# Designing a minibinder for a CBS domain protein

The target is a CBS domain-containing protein from Halobacteriales, possibly a single domain of it. The binder has 64 residues.

Target sequence: MSEQTVADAMTTPVLTLDEETPIEEAAAAMVDRRIESVLVIDEACRPQGIFTSTDALRVVADAPEEATVAAYMTEDVVTVEADESLTAVAPMMVEEDLGHLPVTGPDGQVTGMLSRTDLTGHLPDVDATPPTPHTD

Starting binder: EPRLQYLVPEPTFEELRRELRREYEEKGYEVRFDIRTVEIKDANGRGTRIILTARLRKRRPPPN

Modelled complex:
Amino acid sequence: MSEQTVADAMTTPVLTLDEETPIEEAAAAMVDRRIESVLVIDEACRPQGIFTSTDALRVVADAPEEATVAAYMTEDVVTVEADESLTAVAPMMVEEDLGHLPVTGPDGQVTGMLSRTDLTGHLPDVDATPPTPHTD
Amino acid sequence: EPRLQYLVPEPTFEELRRELRREYEEKGYEVRFDIRTVEIKDANGRGTRIILTARLRKRRPPPN
Repeated sequence: MSEQTVADAMTTPVLTLDEETPIEEAAAAMVDRRIESVLVIDEACRPQGIFTSTDALRVVADAPEEATVAAYMTEDVVTVEADESLTAVAPMMVEEDLGHLPVTGPDGQVTGMLSRTDLTGHLPDVDATPPTPHTD
Repeated sequence: EPRLQYLVPEPTFEELRRELRREYEEKGYEVRFDIRTVEIKDANGRGTRIILTARLRKRRPPPN
């Protein structure tokens, strides 16, 4: 049996934002989909940042008149390549406390999303269940 | 009004579009889609991805 790769376990479709998305639209989408973070991409589908619930709280605290996601997003995006082994990636997700990782192809373009739940389905040793009171 | 943007593989985007339309129309939204094609290189070579954007306009809700 071939060792499972990130591509085997990753999820599509991927909910995304553009850098120019107004912060109100981003927050509304997150509330509607009941998610705590969303990947921000450029026009070529390269990861640019993650917009999080914490970022949205900072928006409320700053009370800007207008702002885009790019102004508040977390720019240090950790990604994984689609051809990497799941066993190599799982410790990183746990150690870095990452609930989701954008998955990239060889040219750095996003192809999917890997969640801790995806790991549990393929590597049952790993607890990928997020501790949230009311997610889907 | 929320805007939902998805990166989705080309063979499955029609199913996603139908699901999003059904979900949001049942919630009282008018739904419009914008579709853009992006070529990407992944582990299986070059492939086509769709950027599917749902623009949601809630019908006028009754007053509080």

The site includes an exposed strand and the loop before it (target T12 to D18), a helix bearing E25, D32 and R33, and loops around C45 and Q109. All structures and binding outcomes here come from predictions of the interface, not from measurement.

Each variant is built on the current lead, initially the starting binder, and compared with it. Its edits carry forward only if it becomes the new lead.

## The binder's strands and first helix

Problem: Binder K41, in the second strand, rests against target P106 and D107. What does K41L do?

Solution: Predicted affinity is about the same, so the lead stands. Leucine keeps both contacts, and its backbone adds a hydrogen bond to target Q109. Lysine's charge seems unnecessary here.

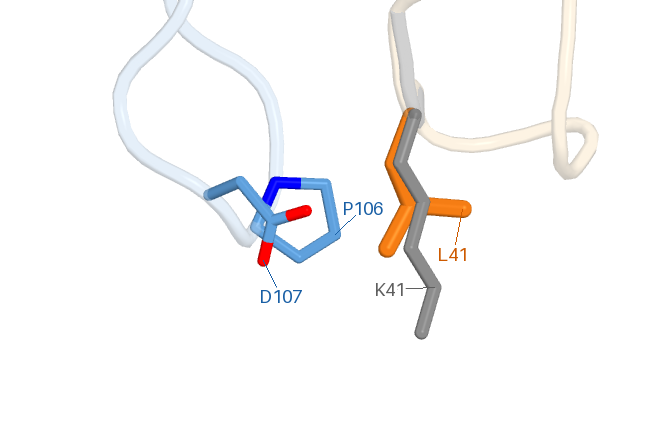
K41L beside target P106 and D107, with the old side chain gray, the new one orange and target residues blue. Here and below, any dashes link polar atoms that lie close in one sampled model; the description keeps to bonds found in a majority of the models.

Problem: In the binder's first strand, L4 lies against target L15, A29 and R33, and V8 against P13. Binder K27, in the helix, forms a salt bridge with target D32. How do L4H, V8T and K27H fare together?

Solution: The calculation strongly disfavors them, and it finds no reliable placement for the binder. Making two hydrophobic contacts more polar while removing a charge pair could explain this, but the effects cannot be separated.

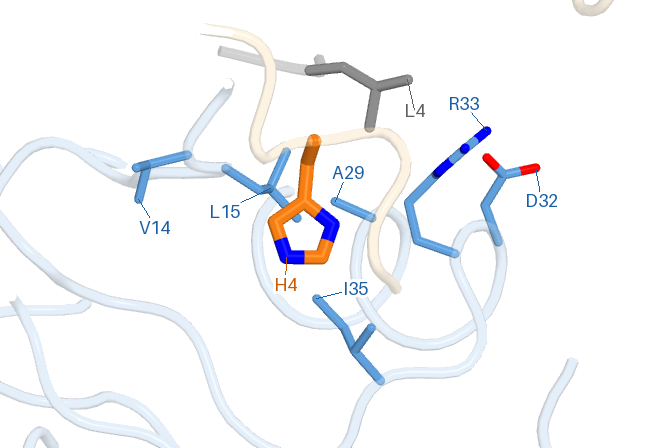
L4H, overlaid on the earlier design's pose, near target L15, A29, D32 and R33.

Problem: Binder P2 has no stable contact, while in the helix E23 pairs with target R33 and Y24 hydrogen-bonds to target D32 and R33. What follows from P2Q, E23A and Y24Q?

Solution: Predicted affinity decreases sharply. A23 loses the salt bridge, Q24 only grazes target R33, and Q2 only brushes target D32. Binder L4 also leaves target A29. A looser hold on the target helix is a plausible cause.

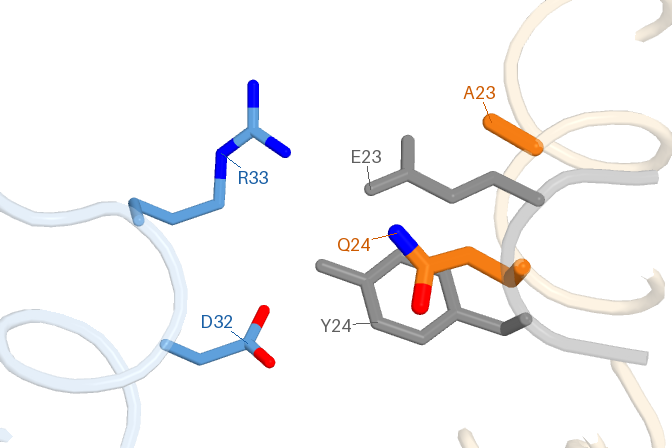
Y24Q and E23A with target D32 and R33.

Problem: Binder R49, in the third strand, hardly reaches target T111. What happens with R49W?

Solution: The edit is predicted to strengthen binding, and this variant becomes the current lead. Tryptophan settles against target T12 and T111, while binder L7 and I40 gain contact with target C45. The broad ring probably covers threonine surface that the flexible arginine leaves open.

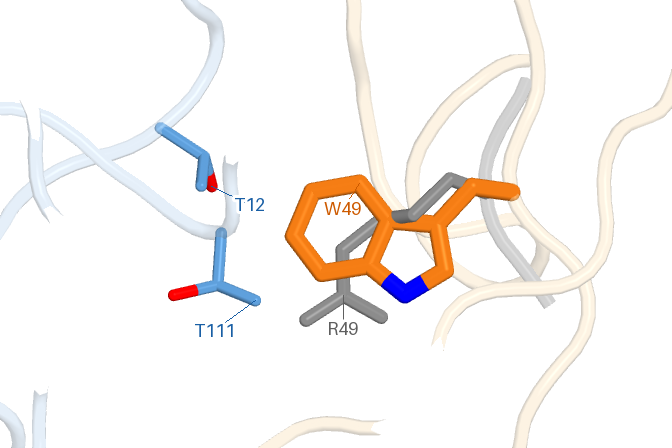
R49W with target T12 and T111.

## The paired strand and the loop at target Q109

Problem: Binder Q5 hydrogen-bonds to target T16 and D18. In the second strand, E39 bonds through its backbone to target Q109, and I40 touches target C45 and Q109. What comes of Q5F, E39D and I40L?

Solution: This variant is less likely to bind, by the model. F5 keeps the backbone pairing with target T16 but cannot make glutamine's side-chain bonds. D39 loses the bond to target Q109, whereas L40 retains both neighbors. The missing hydrogen bonds may account for the decline.

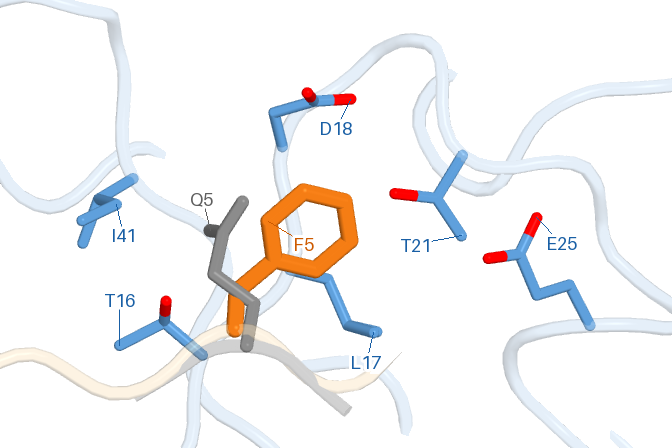
Q5F near target T16, L17 and D18.

Problem: Binder R3 forms a salt bridge with target E25, L7 pairs with target V14 and nestles against C45 and V110, and binder E39 bonds to target Q109. How does the model treat R3K, L7N and E39N?

Solution: They are predicted to weaken binding greatly. K3 touches target E25 without a salt bridge, and N39 loses its bond. N7 keeps the backbone pairing but trades its hydrophobic contacts for a hydrogen bond to target T16. That may be a poor exchange, though L7N is not tested alone.

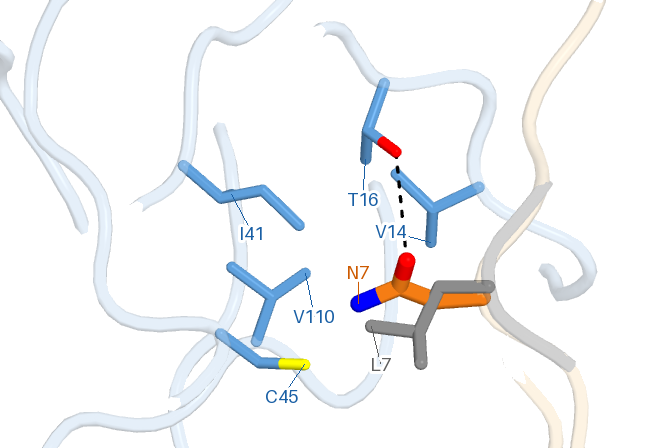
L7N among target V14, T16, C45 and V110.

Problem: Binder V8 touches target P13, I40 touches target C45 and Q109, and binder A54, in the third strand, has no lasting contact. What is the effect of V8I, I40G and A54L?

Solution: Predicted affinity falls steeply, and the model cannot place the binder with confidence. Glycine removes a contacting side chain and tends to destabilize strands, so it is a reasonable suspect, but either other edit could contribute.

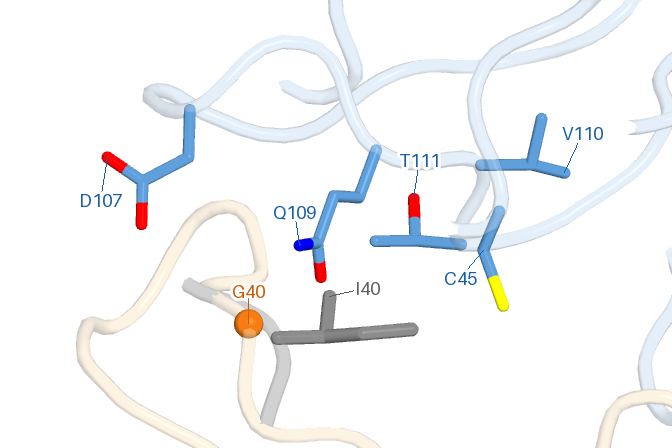
I40G near target C45, Q109 and V110.

## Around the target helix and the loop at P106

Problem: Binder E26, in the helix, makes no regular contact with the target. Does E26A matter?

Solution: The calculation shows no clear preference, and the lead is kept. Alanine makes no contact either, and it suits a helix, so little change is to be expected.

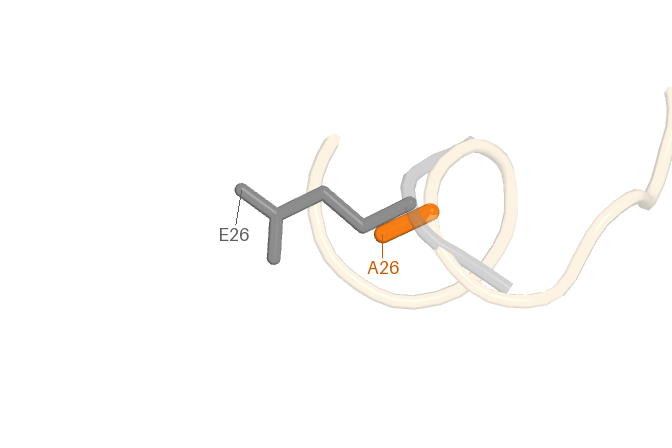
E26A, with no target residue near enough to draw.

Problem: Binder R3 pairs with target E25, Y24 bonds to target D32 and R33, and A43, in a binder loop, has no consistent partner. What do R3S, Y24Q and A43L bring?

Solution: Predicted affinity increases, and all three edits pass into the current lead. S3 hydrogen-bonds to target E25, Q24 only skims target D32 and R33, and L43 reaches target A82, D83 and P106. Binder L4 and Y6 add contacts with target D32 and V14, respectively. Leucine's new patch could explain the gain, but no edit is isolated. Tyrosine at 24 appears dispensable in this combination.

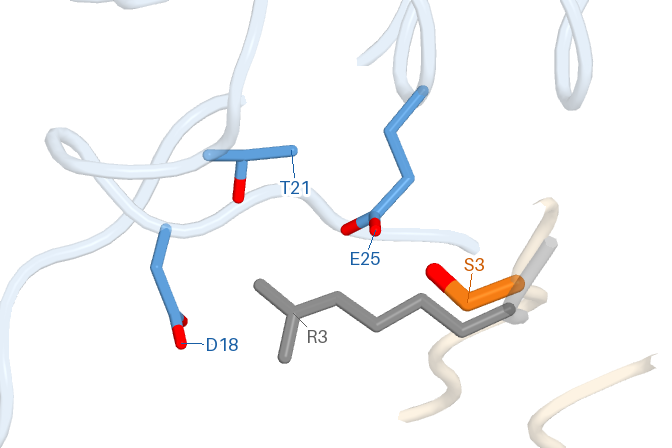
R3S near target D18, T21 and E25.

Problem: Binder K41 now touches target P106 and D107, with a backbone bond to Q109. What if K41E reverses its charge?

Solution: Predicted binding holds steady, and lysine stays. Glutamate keeps these contacts despite the like charge of target D107. Elsewhere, binder R36 swaps a bond to the backbone of target E43 for a salt bridge with D18. Since leucine is also tolerated, position 41 probably contributes through its backbone and the stem of its side chain.

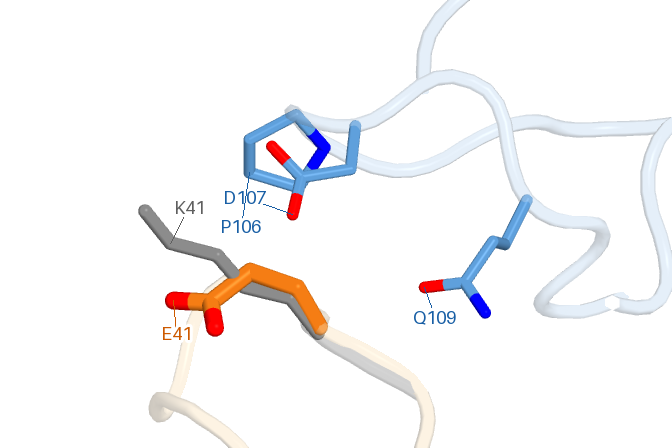
K41E beside target P106, D107 and Q109.

Problem: Binder E23 forms a salt bridge with target R33 but also lies near the like-charged D32. How does E23A fare alone?

Solution: It is disfavored by the calculation. Alanine reaches neither residue, and binder L4 and Y6 lose their recently added contacts, though a few others appear. The salt bridge seems to outweigh the nearby repulsion, and its loss may partly explain the earlier result with P2Q, E23A and Y24Q.

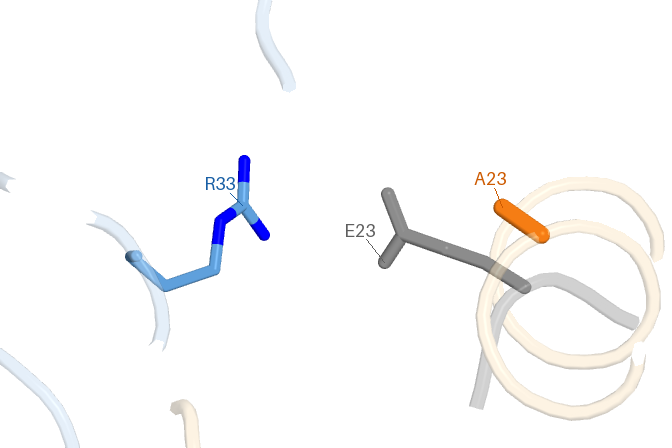
E23A with target R33.

## The second and third strands and their surroundings

Problem: Binder E39 meets target Q109 through a backbone hydrogen bond. What does E39P change?

Solution: Predicted affinity is essentially unchanged, and the edit is not adopted. The bond survives, presumably through the carbonyl, since proline has no backbone NH. Glutamate's side chain therefore seems to matter little.

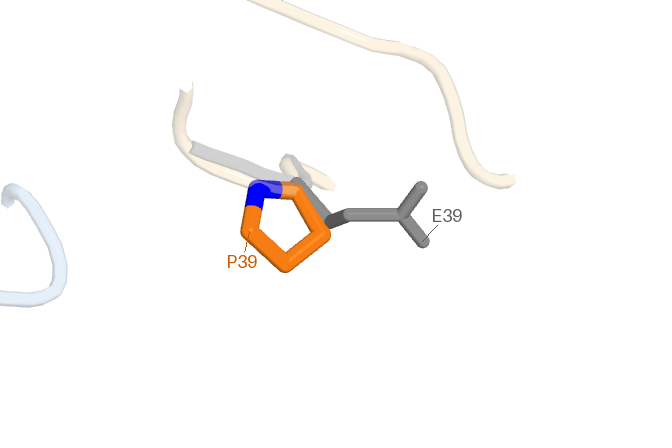
E39P, with no target residue close enough to show.

Problem: Binder R55, in the third strand, only grazes target E25. What about R55K?

Solution: By the model, binding is about as likely as before, so arginine remains. Lysine keeps the charge but has no stable contact, suggesting that the original touch contributes little.

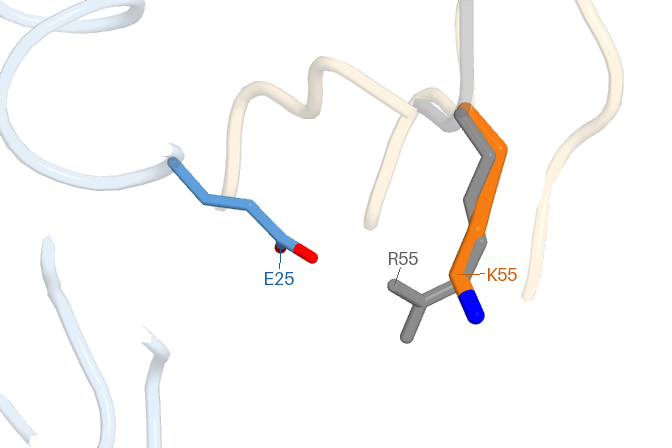
R55K with target E25.

Problem: Binder I40 lies against target C45 and Q109. How does I40Q compare?

Solution: The edit is predicted to weaken binding. Glutamine still touches target Q109 and bonds to the backbone of V110, but loses C45. Binder K41, L43 and R46 also lose links to target Q109, P106 and D107, respectively. A branched, hydrophobic side chain likely helps seat this whole stretch.

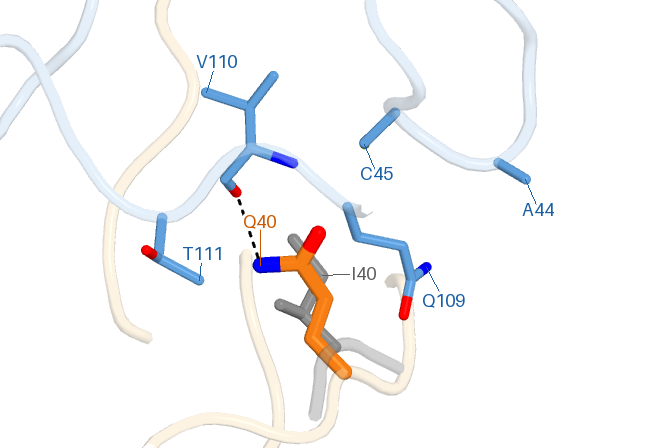
I40Q among target C45, Q109 and V110.

Problem: Binder W49 covers target T12 and T111. What results from W49K?

Solution: Predicted affinity decreases. Lysine makes no lasting contact, binder L7 leaves target C45, and binder E39 and K41 lose their backbone bonds to target Q109. With arginine also ranking below tryptophan, this spot appears to prefer a broad ring to a long, charged chain.

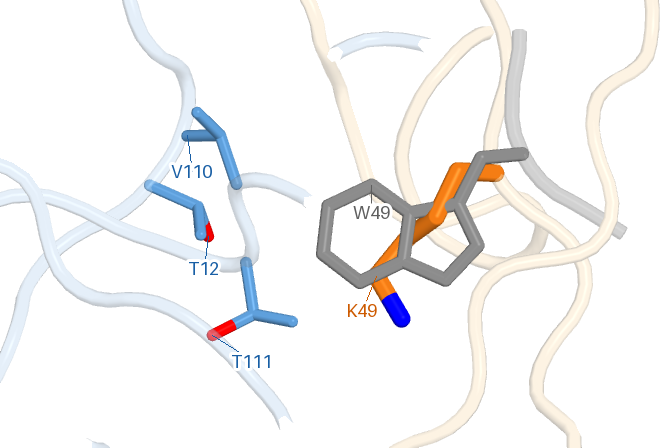
W49K near target T12, V110 and T111.

Problem: Binder P2 brushes target E25 and A28, V8 touches target P13, and I51, in the third strand, rests on target C45. What do P2Q, V8F and I51E do?

Solution: The variant is far less likely to bind, by the model. Q2 contacts target A28 and F8 stays on P13, but E51 gives up target C45 and sits near the acidic D18. Replacing a hydrophobic contact with charge repulsion is a likely contributor, although the other edits may share the cost.

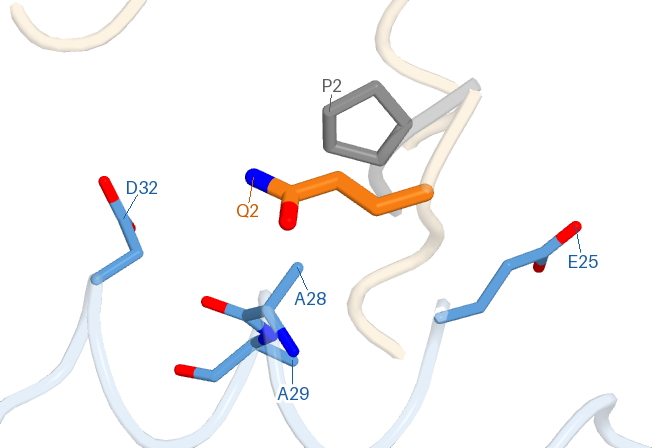
P2Q near target E25, A28, A29 and D32.

Problem: Binder L16, in the helix, touches target P13, V38 in the second strand touches target C45, and D42 in the loop grazes target P106 and T111. How do L16F, V38M and D42K fare?

Solution: The calculation disfavors the set. F16 keeps target P13, M38 touches target A44 as well as C45, and K42 brushes only target P106. Binder E39 loses its bond to target Q109, and binder L4 shifts from target D32 to L15. These modest changes offer no clear explanation.

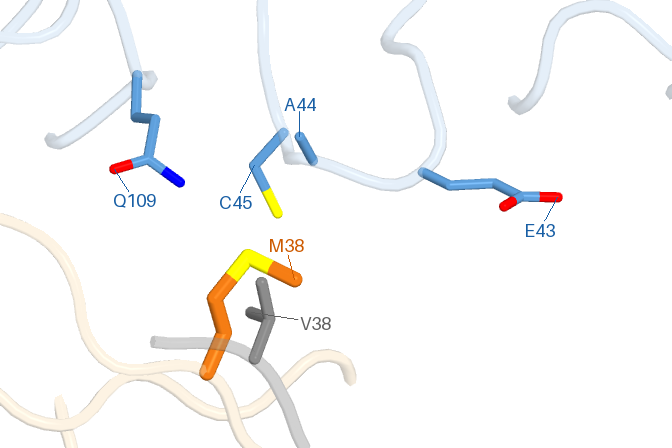
V38M near target E43, A44, C45 and Q109.

## The whole interface

The best design carries R3S, Y24Q, A43L and R49W. Its predicted binding is far stronger than that of the starting binder, and its interface is modelled with confidence.

Final binder: EPSLQYLVPEPTFEELRRELRREQEEKGYEVRFDIRTVEIKDLNGRGTWIILTARLRKRRPPPN

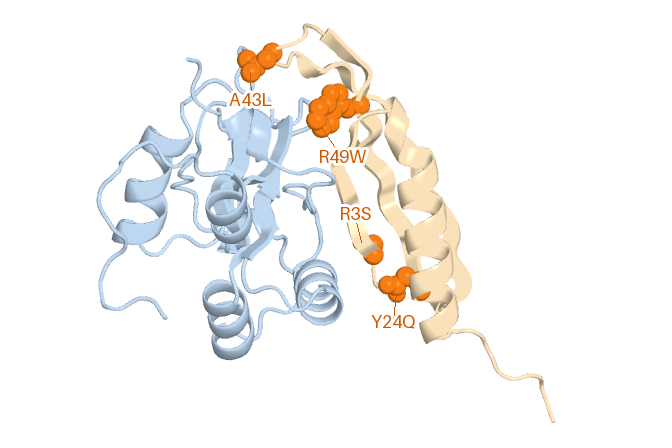
The final complex, with the target pale blue, the binder pale orange and the side chains that differ from the start as orange spheres.

The predictions favor a binder strand that pairs with target V14 and T16 through binder L7 and Q5. Single edits give the clearest side-chain preferences, all in binder numbering: tryptophan at 49 over target T12 and T111, hydrophobic isoleucine at 40 against target C45, and glutamate at 23 facing target R33.

Combined edits more tentatively support hydrophobic residues at binder positions 4, 7, 8 and 51, a hydrogen-bonding side chain at 5, and leucine at 43 against target A82, D83 and P106. Binder positions 26, 41 and 55 tolerate the substitutions tried alone, as does 39 with proline.

The calculations argue against lysine or arginine at 49, glutamine at 40 and removing the salt bridge at 23. With less certainty, they also discourage polar or charged replacements for the binder's other hydrophobic contacts around target C45.